Design review of a minibinder against a Haloferacales ester cyclase

The starting design is a 67-residue minibinder that lays a short strand along an edge of the target's sheet and two helices across its face. The target is an ester cyclase from Haloferacales, possibly a single domain of it. All structures, and all judgments of whether binding rises, falls or holds, are computed rather than measured.

Target sequence: MFSNVCTFGALAMTATQNHQETVAETVNTAIMEAFNEGDPDRIDGVFTEDFVCHLTGGMSVEGSEGYKERIRGMRTAFPDFHKELAFFVTDGDEAAVQYRWSGTHDGEFMGVEPTGNRVESTSVALLRFEEGKLAEMWAYSDGQTVMQQLEGDA

Starting binder: MNVPPFEVKYKDIEDKELRKKLKKLVRKMFRVGKKGMTQKDFRELYKEFQELMELAYLDYLRQEARQ

The binder's Phe6 and Val8 pair through their backbones with target Ala86 and Phe88. Its first helix reaches target Leu126 and Trp138, while the second stretches from target Tyr140 to Phe87. Replacements always name binder residues.

The first step makes Gly33Ala and Lys34Glu. The glycine's backbone hydrogen-bonds to target Trp138, which the lysine also touches. With both in place, predicted binding rises, and this becomes the current lead. Ala33 meets target Trp138 and Tyr140, Glu34 stays against that tryptophan, and binder Glu7 gains backbone bonds to target Met13 and Ala15. Alanine may steady the helix and fill a small gap, though neither replacement is tested alone.

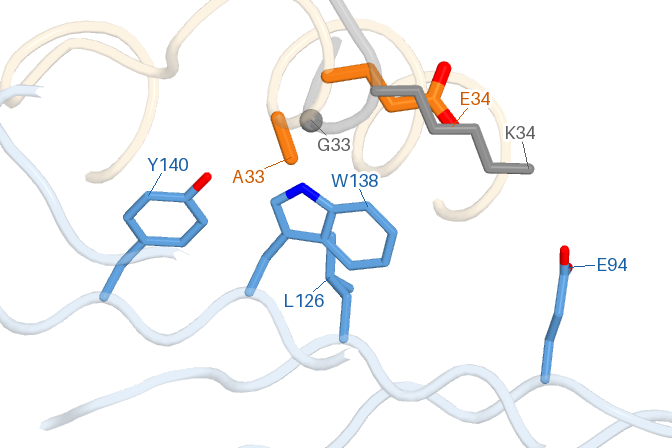
Gly33Ala and Lys34Glu near target Trp138 and Tyr140, with old side chains gray, new ones orange and target residues blue. The close-ups each come from a single predicted structure, whose polar contacts are dashed; the text goes by what most predictions agree on, which may be fewer bonds.

Next come Lys9Leu and Met29Glu, at residues touching target Thr90 and Leu126 respectively. What the pair does, basically, is leave predicted binding as it was, so the lead stands. Both contacts persist, and Leu9 adds target His19. Position 29 apparently tolerates a charge.

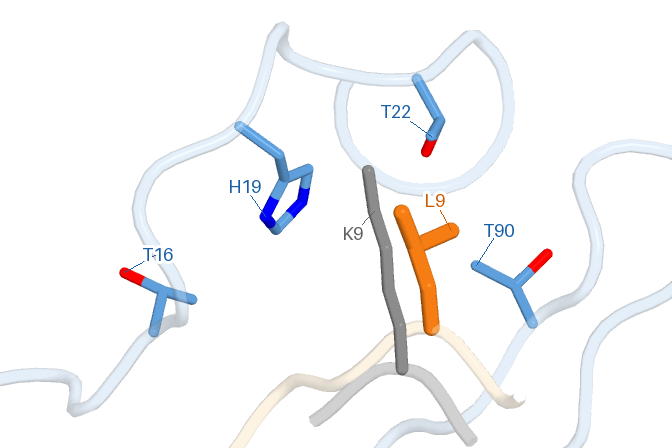
Lys9Leu beside target His19 and Thr90.

Glu7Asn alters a residue lying near the like-charged target Glu25, and Gln50Glu one that hydrogen-bonds to target Gln98. With these, the modelled binder appears to bind about as tightly, and the lead is unchanged. Asn7 hydrogen-bonds to target Glu25 and Glu50 keeps its bond, but the strand's contacts with target Met13 and Ala15 disappear, perhaps offsetting any relief from repulsion.

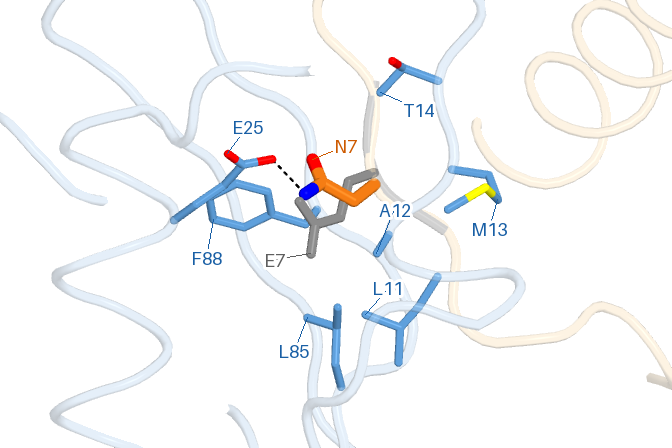
Glu7Asn with target Met13, Glu25 and Phe88.

Val8Met comes with Glu64Gln. The valine rests against target Ala15 and Val89, while the glutamate only grazes target Gln17. Should these be adopted, the target is expected to be held more weakly, so they are dropped. Met8 keeps its backbone bonds but turns to target Phe87, Gln64 has no lasting contact, and the binder shifts. A compact, branched side chain may suit this strand position better.

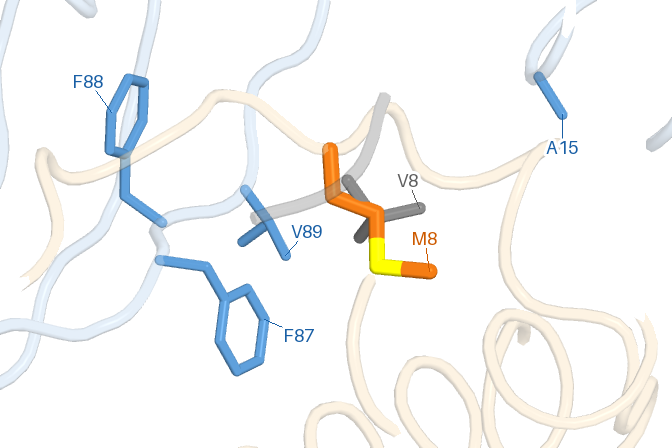
Val8Met among target Ala15, Phe87 and Val89.

Glu7Lys revisits the acid near target Glu25, alongside Asp12Asn at a loop residue brushing target Ala15 and Thr16. For this binder, the pair is predicted to help binding, and it is carried forward in the current lead. Lys7 forms a salt bridge with target Glu25 and lies along Leu85 and Phe88, while Asn12 makes no stable contact. Binder Tyr10 gains a backbone bond to target Thr90. Charge pairing could contribute, but its share is not isolated.

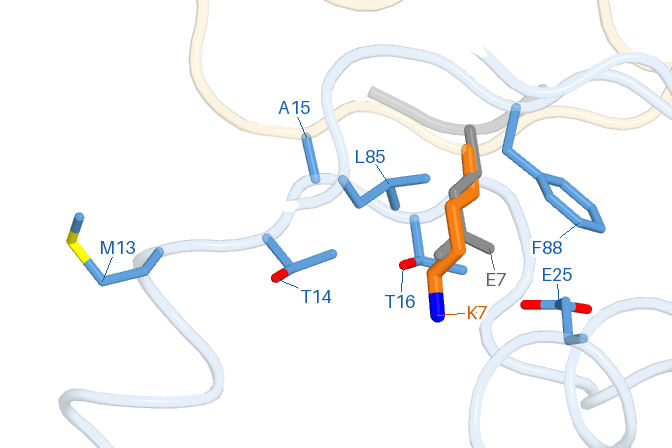
Glu7Lys with target Glu25, Leu85 and Phe88.

Asn12Asp restores the loop's acid, while Met53Ile replaces a side chain covering target Phe87 and Val89. With both in place, computed binding falls, and the lead stays. Asp12 remains out of contact, Ile53 exchanges target Val89 for Gln98, and the Lys7 salt bridge and Tyr10 backbone bond are lost. Isoleucine may lack the reach and flexibility needed here.

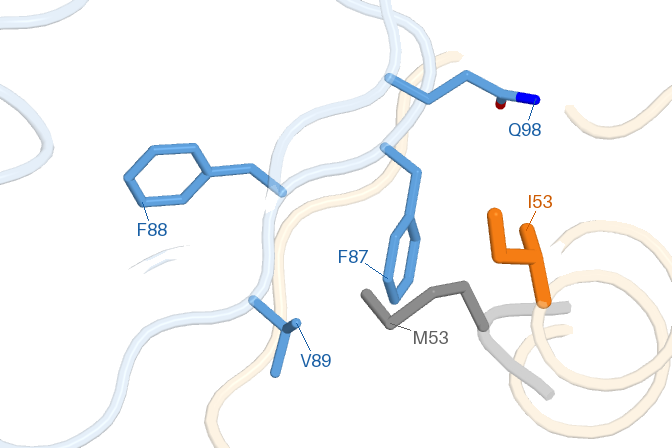
Met53Ile near target Phe87, Val89 and Gln98.

The next step combines Val26Glu and Phe42Met. The valine touches target Ala96, and the ring nestles among target Ser123, Val124 and Tyr140 through Asp142. What this does is sharply reduce predicted binding, and it is discarded. No reliable bound arrangement emerges, so new contacts cannot be read. Burying a charge or losing the ring could each be responsible.

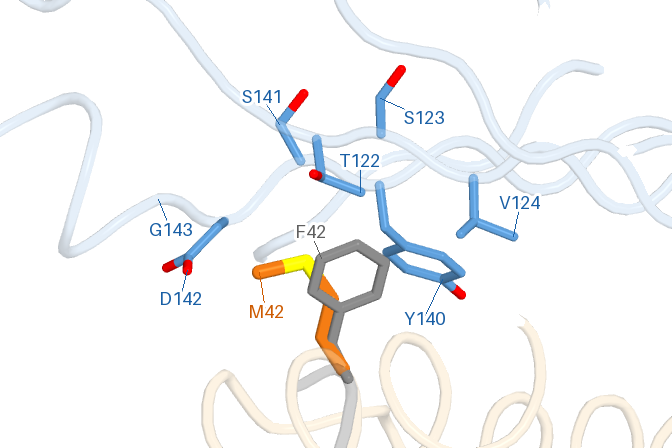
Phe42Met near target Val124 and Tyr140, with the variant laid onto the earlier design's pose.

Tyr10Ser and Met53Ser follow. The tyrosine spans target Val89 to Asp91, and the methionine covers target Phe87 and Val89. With these, the modelled binder appears to bind far less tightly, and the lead is kept. Ser10 only hydrogen-bonds to the backbone of target Thr90, and Ser53 retains just Phe87. The binder moves and its Phe6 loses strand pairing, plausibly because much nonpolar cover around target Val89 is gone.

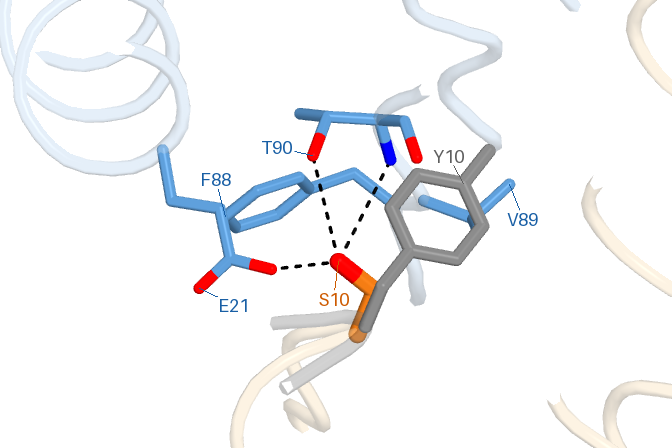
Tyr10Ser near target Val89 and Thr90, with the old binder laid onto the new pose.

Phe6His changes a strand residue lying against target Phe87, and Met29Pro a helical one against target Leu126. Should they be adopted, the predicted hold on the target will be much weaker, so neither is retained. The complex cannot be placed with confidence. Since glutamate was tolerated at 29, proline's disruption of the helix is a likely cause, though the more polar histidine may also matter.

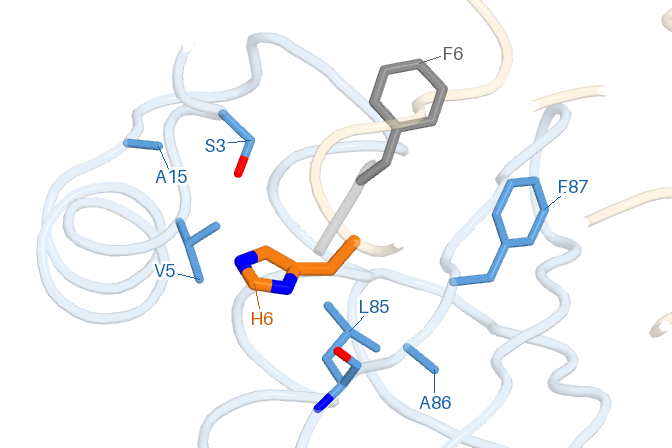
Phe6His near target Leu85, Ala86 and Phe87.

Phe42Tyr adds a hydroxyl to the ring beside target Val124 and Tyr140, while Gln50Gly removes the side chain bonded to target Gln98. For this binder, the pair is roughly binding-neutral in the prediction, and the lead holds. Tyr42 keeps the ring's contacts and adds hydrogen bonds to target Thr122 and Ser123, while Gly50 makes only glancing contact. Either both are tolerated or a gain cancels a loss.

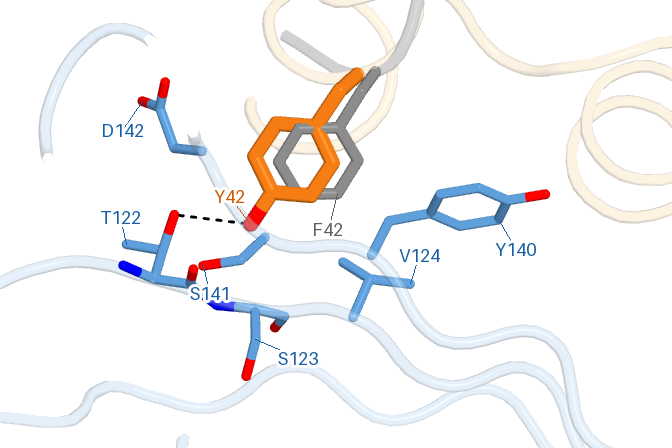
Phe42Tyr among target Thr122, Ser123, Val124 and Tyr140.

Phe49Leu is tried with Gln63Tyr. The phenylalanine touches target Phe87, Val89, Ala96 and Gln98, whereas the glutamine has no regular partner. With these in place, predicted binding falls steeply, and both are dropped. Leu49 reaches only target Phe87, Tyr63 finds no partner, and the binder repositions. Leucine probably underfills the space the ring occupied.

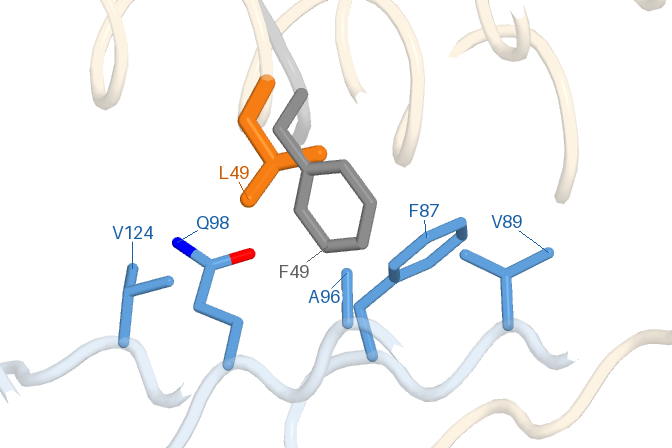
Phe49Leu among target Phe87, Val89, Ala96 and Gln98.

Phe6Tyr and Ala33Ile enlarge residues that meet target Phe87 and the target's Trp138 and Tyr140 respectively. What they do is greatly reduce computed binding, leaving the lead in place. The binder shifts, Tyr6 loses its strand bonds and lies against target Leu85 and Phe88, and Ile33 keeps only Trp138. Crowding at 33 or added polarity at 6 could explain this.

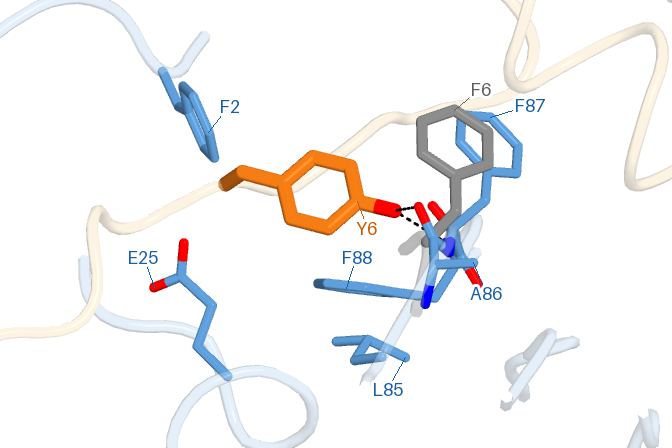
Phe6Tyr near target Leu85, Phe87 and Phe88, with the old binder laid onto the new pose.

Tyr46Trp and Gln50Arg replace residues contacting target Thr122 and Gln98 respectively. With them, the modelled binder appears to bind just about as tightly, so the lead continues. Trp46 spreads over target Val97, Gln98, Val124 and Leu126, while Arg50 gives up the hydrogen bond and leans on target Phe87. There seems to be room here, but filling it brings no net gain.

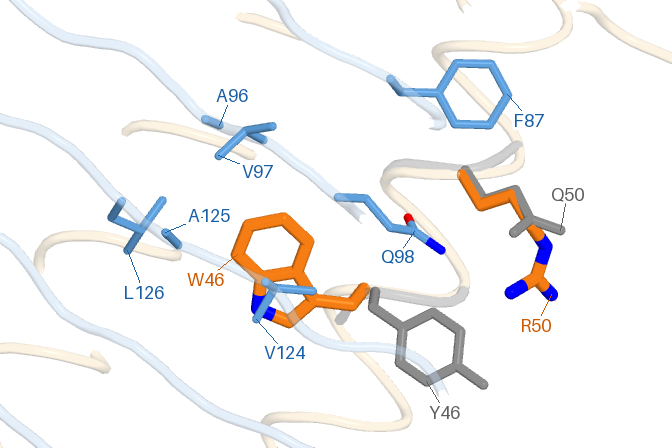
Tyr46Trp and Gln50Arg with target Phe87, Gln98, Val124 and Leu126.

Lys7Ser replaces the salt-bridge partner of target Glu25, and Asn12Asp again changes the noncontacting loop residue. Should both be adopted, the target is predicted to be held about equally tightly, and the lead remains. Ser7 touches only target Phe88, and Asp12 stays clear. The bridge thus looks dispensable, leaving the earlier gain without a simple explanation, and suspicion for the Asn12Asp and Met53Ile loss moves toward the isoleucine.

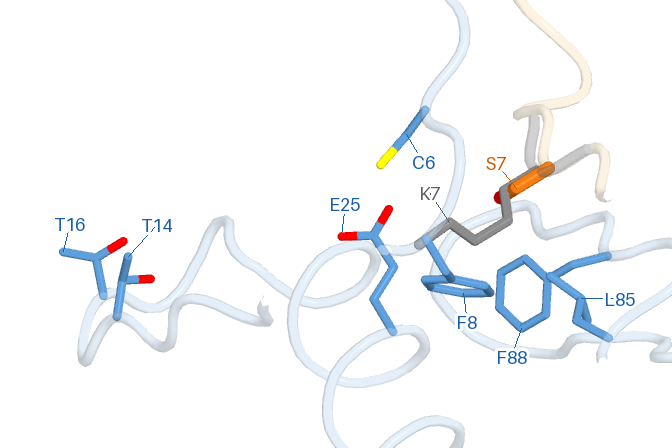
Lys7Ser near target Glu25, Leu85 and Phe88.

Glu34Gly comes with Arg43Ile. The glutamate touches target Trp138, while the arginine meets target Asp142 and hydrogen-bonds to Gln144. For this binder, the pair is expected to be about binding-neutral, and it is not adopted. Gly34 scarcely reaches the tryptophan, and Ile43 keeps only target Asp142. Neither original side chain seems essential, which hints that Ala33 mattered more in the first step.

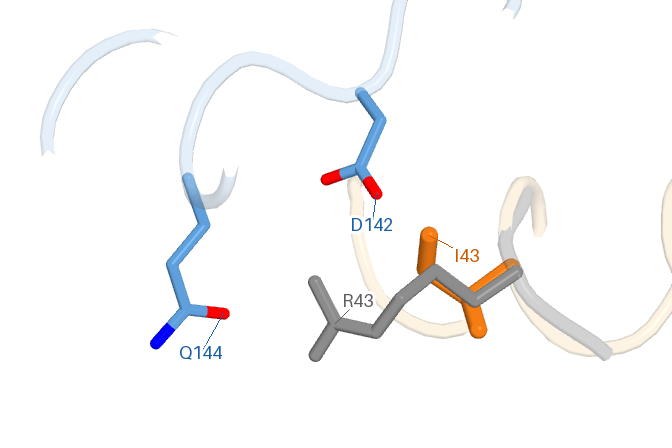
Arg43Ile beside target Asp142 and Gln144.

Lys7Tyr and Lys9Thr replace the lysine paired with target Glu25 and another that skims target Thr90. With both in place, predicted binding falls, so the lead is retained. Tyr7 hydrogen-bonds to target Thr22 and touches Glu25, Phe88 and Thr90, while Thr9 makes only faint contacts. These contacts do not explain the decline.

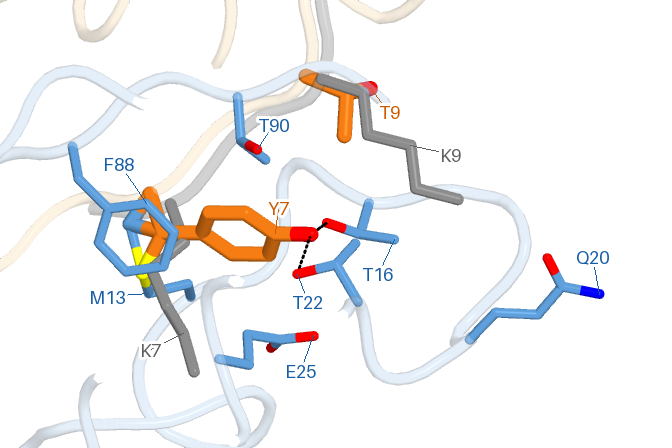
Lys7Tyr and Lys9Thr near target Thr22, Glu25, Phe88 and Thr90.

Lys7Phe, again beside target Glu25, is combined with Tyr10His at the ring spanning target Val89 to Asp91. What the pair does is cut predicted binding heavily, and it is dropped. Phe7 keeps the lysine's neighbors without the salt bridge, and His10 retains only target Val89. The binder shifts, losing strand bonds at its positions 6, 8 and 10, which suggests that Tyr10 helps secure the pairing.

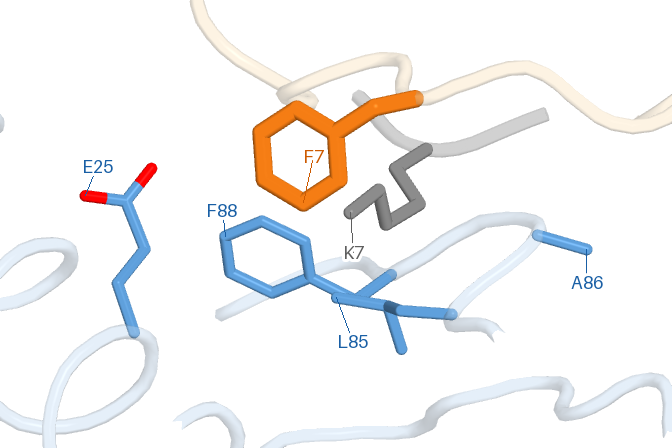
Lys7Phe near target Glu25, Leu85 and Phe88, with the old binder laid onto the new pose.

The best design overall carries Glu7Lys, Asp12Asn, Gly33Ala and Lys34Glu. It is predicted to bind far better than the start, with a confidently modelled interface.

Final binder: MNVPPFKVKYKNIEDKELRKKLKKLVRKMFRVAEKGMTQKDFRELYKEFQELMELAYLDYLRQEARQ

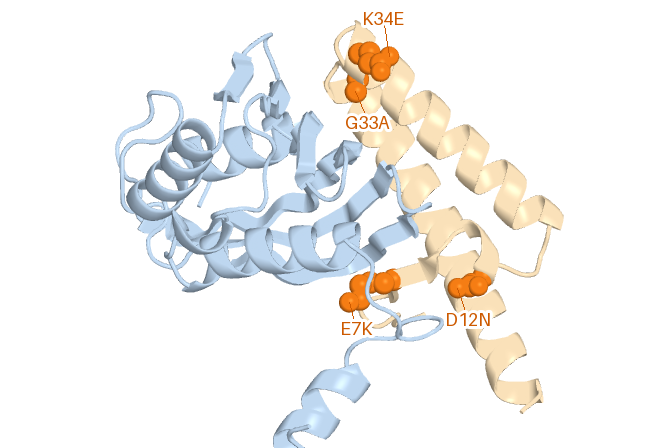
The final complex, with the target pale blue, the binder pale orange and side chains that differ from the start as orange spheres.

The predictions favor a binder whose Phe6, Val8 and Tyr10 pair with the target's strand from Ala86 to Thr90. Around target Phe87, Val89 and Ala96 they favor nonpolar cover from Val26, a full ring at 49 and a flexible methionine at 53. Near target Trp138 and Tyr140 they favor a small alanine at 33 and phenylalanine or tyrosine at 42, with the untested Phe30 close by. Position 7 accepts lysine or serine, while 12, 34, 43, 46 and 50 appear forgiving. Since every replacement came paired, the cautions are inferences: avoid a charge at 26, proline at 29, bulk at 33, rings at 7, polar rings at 6, and smaller side chains at 10, 49 and 53.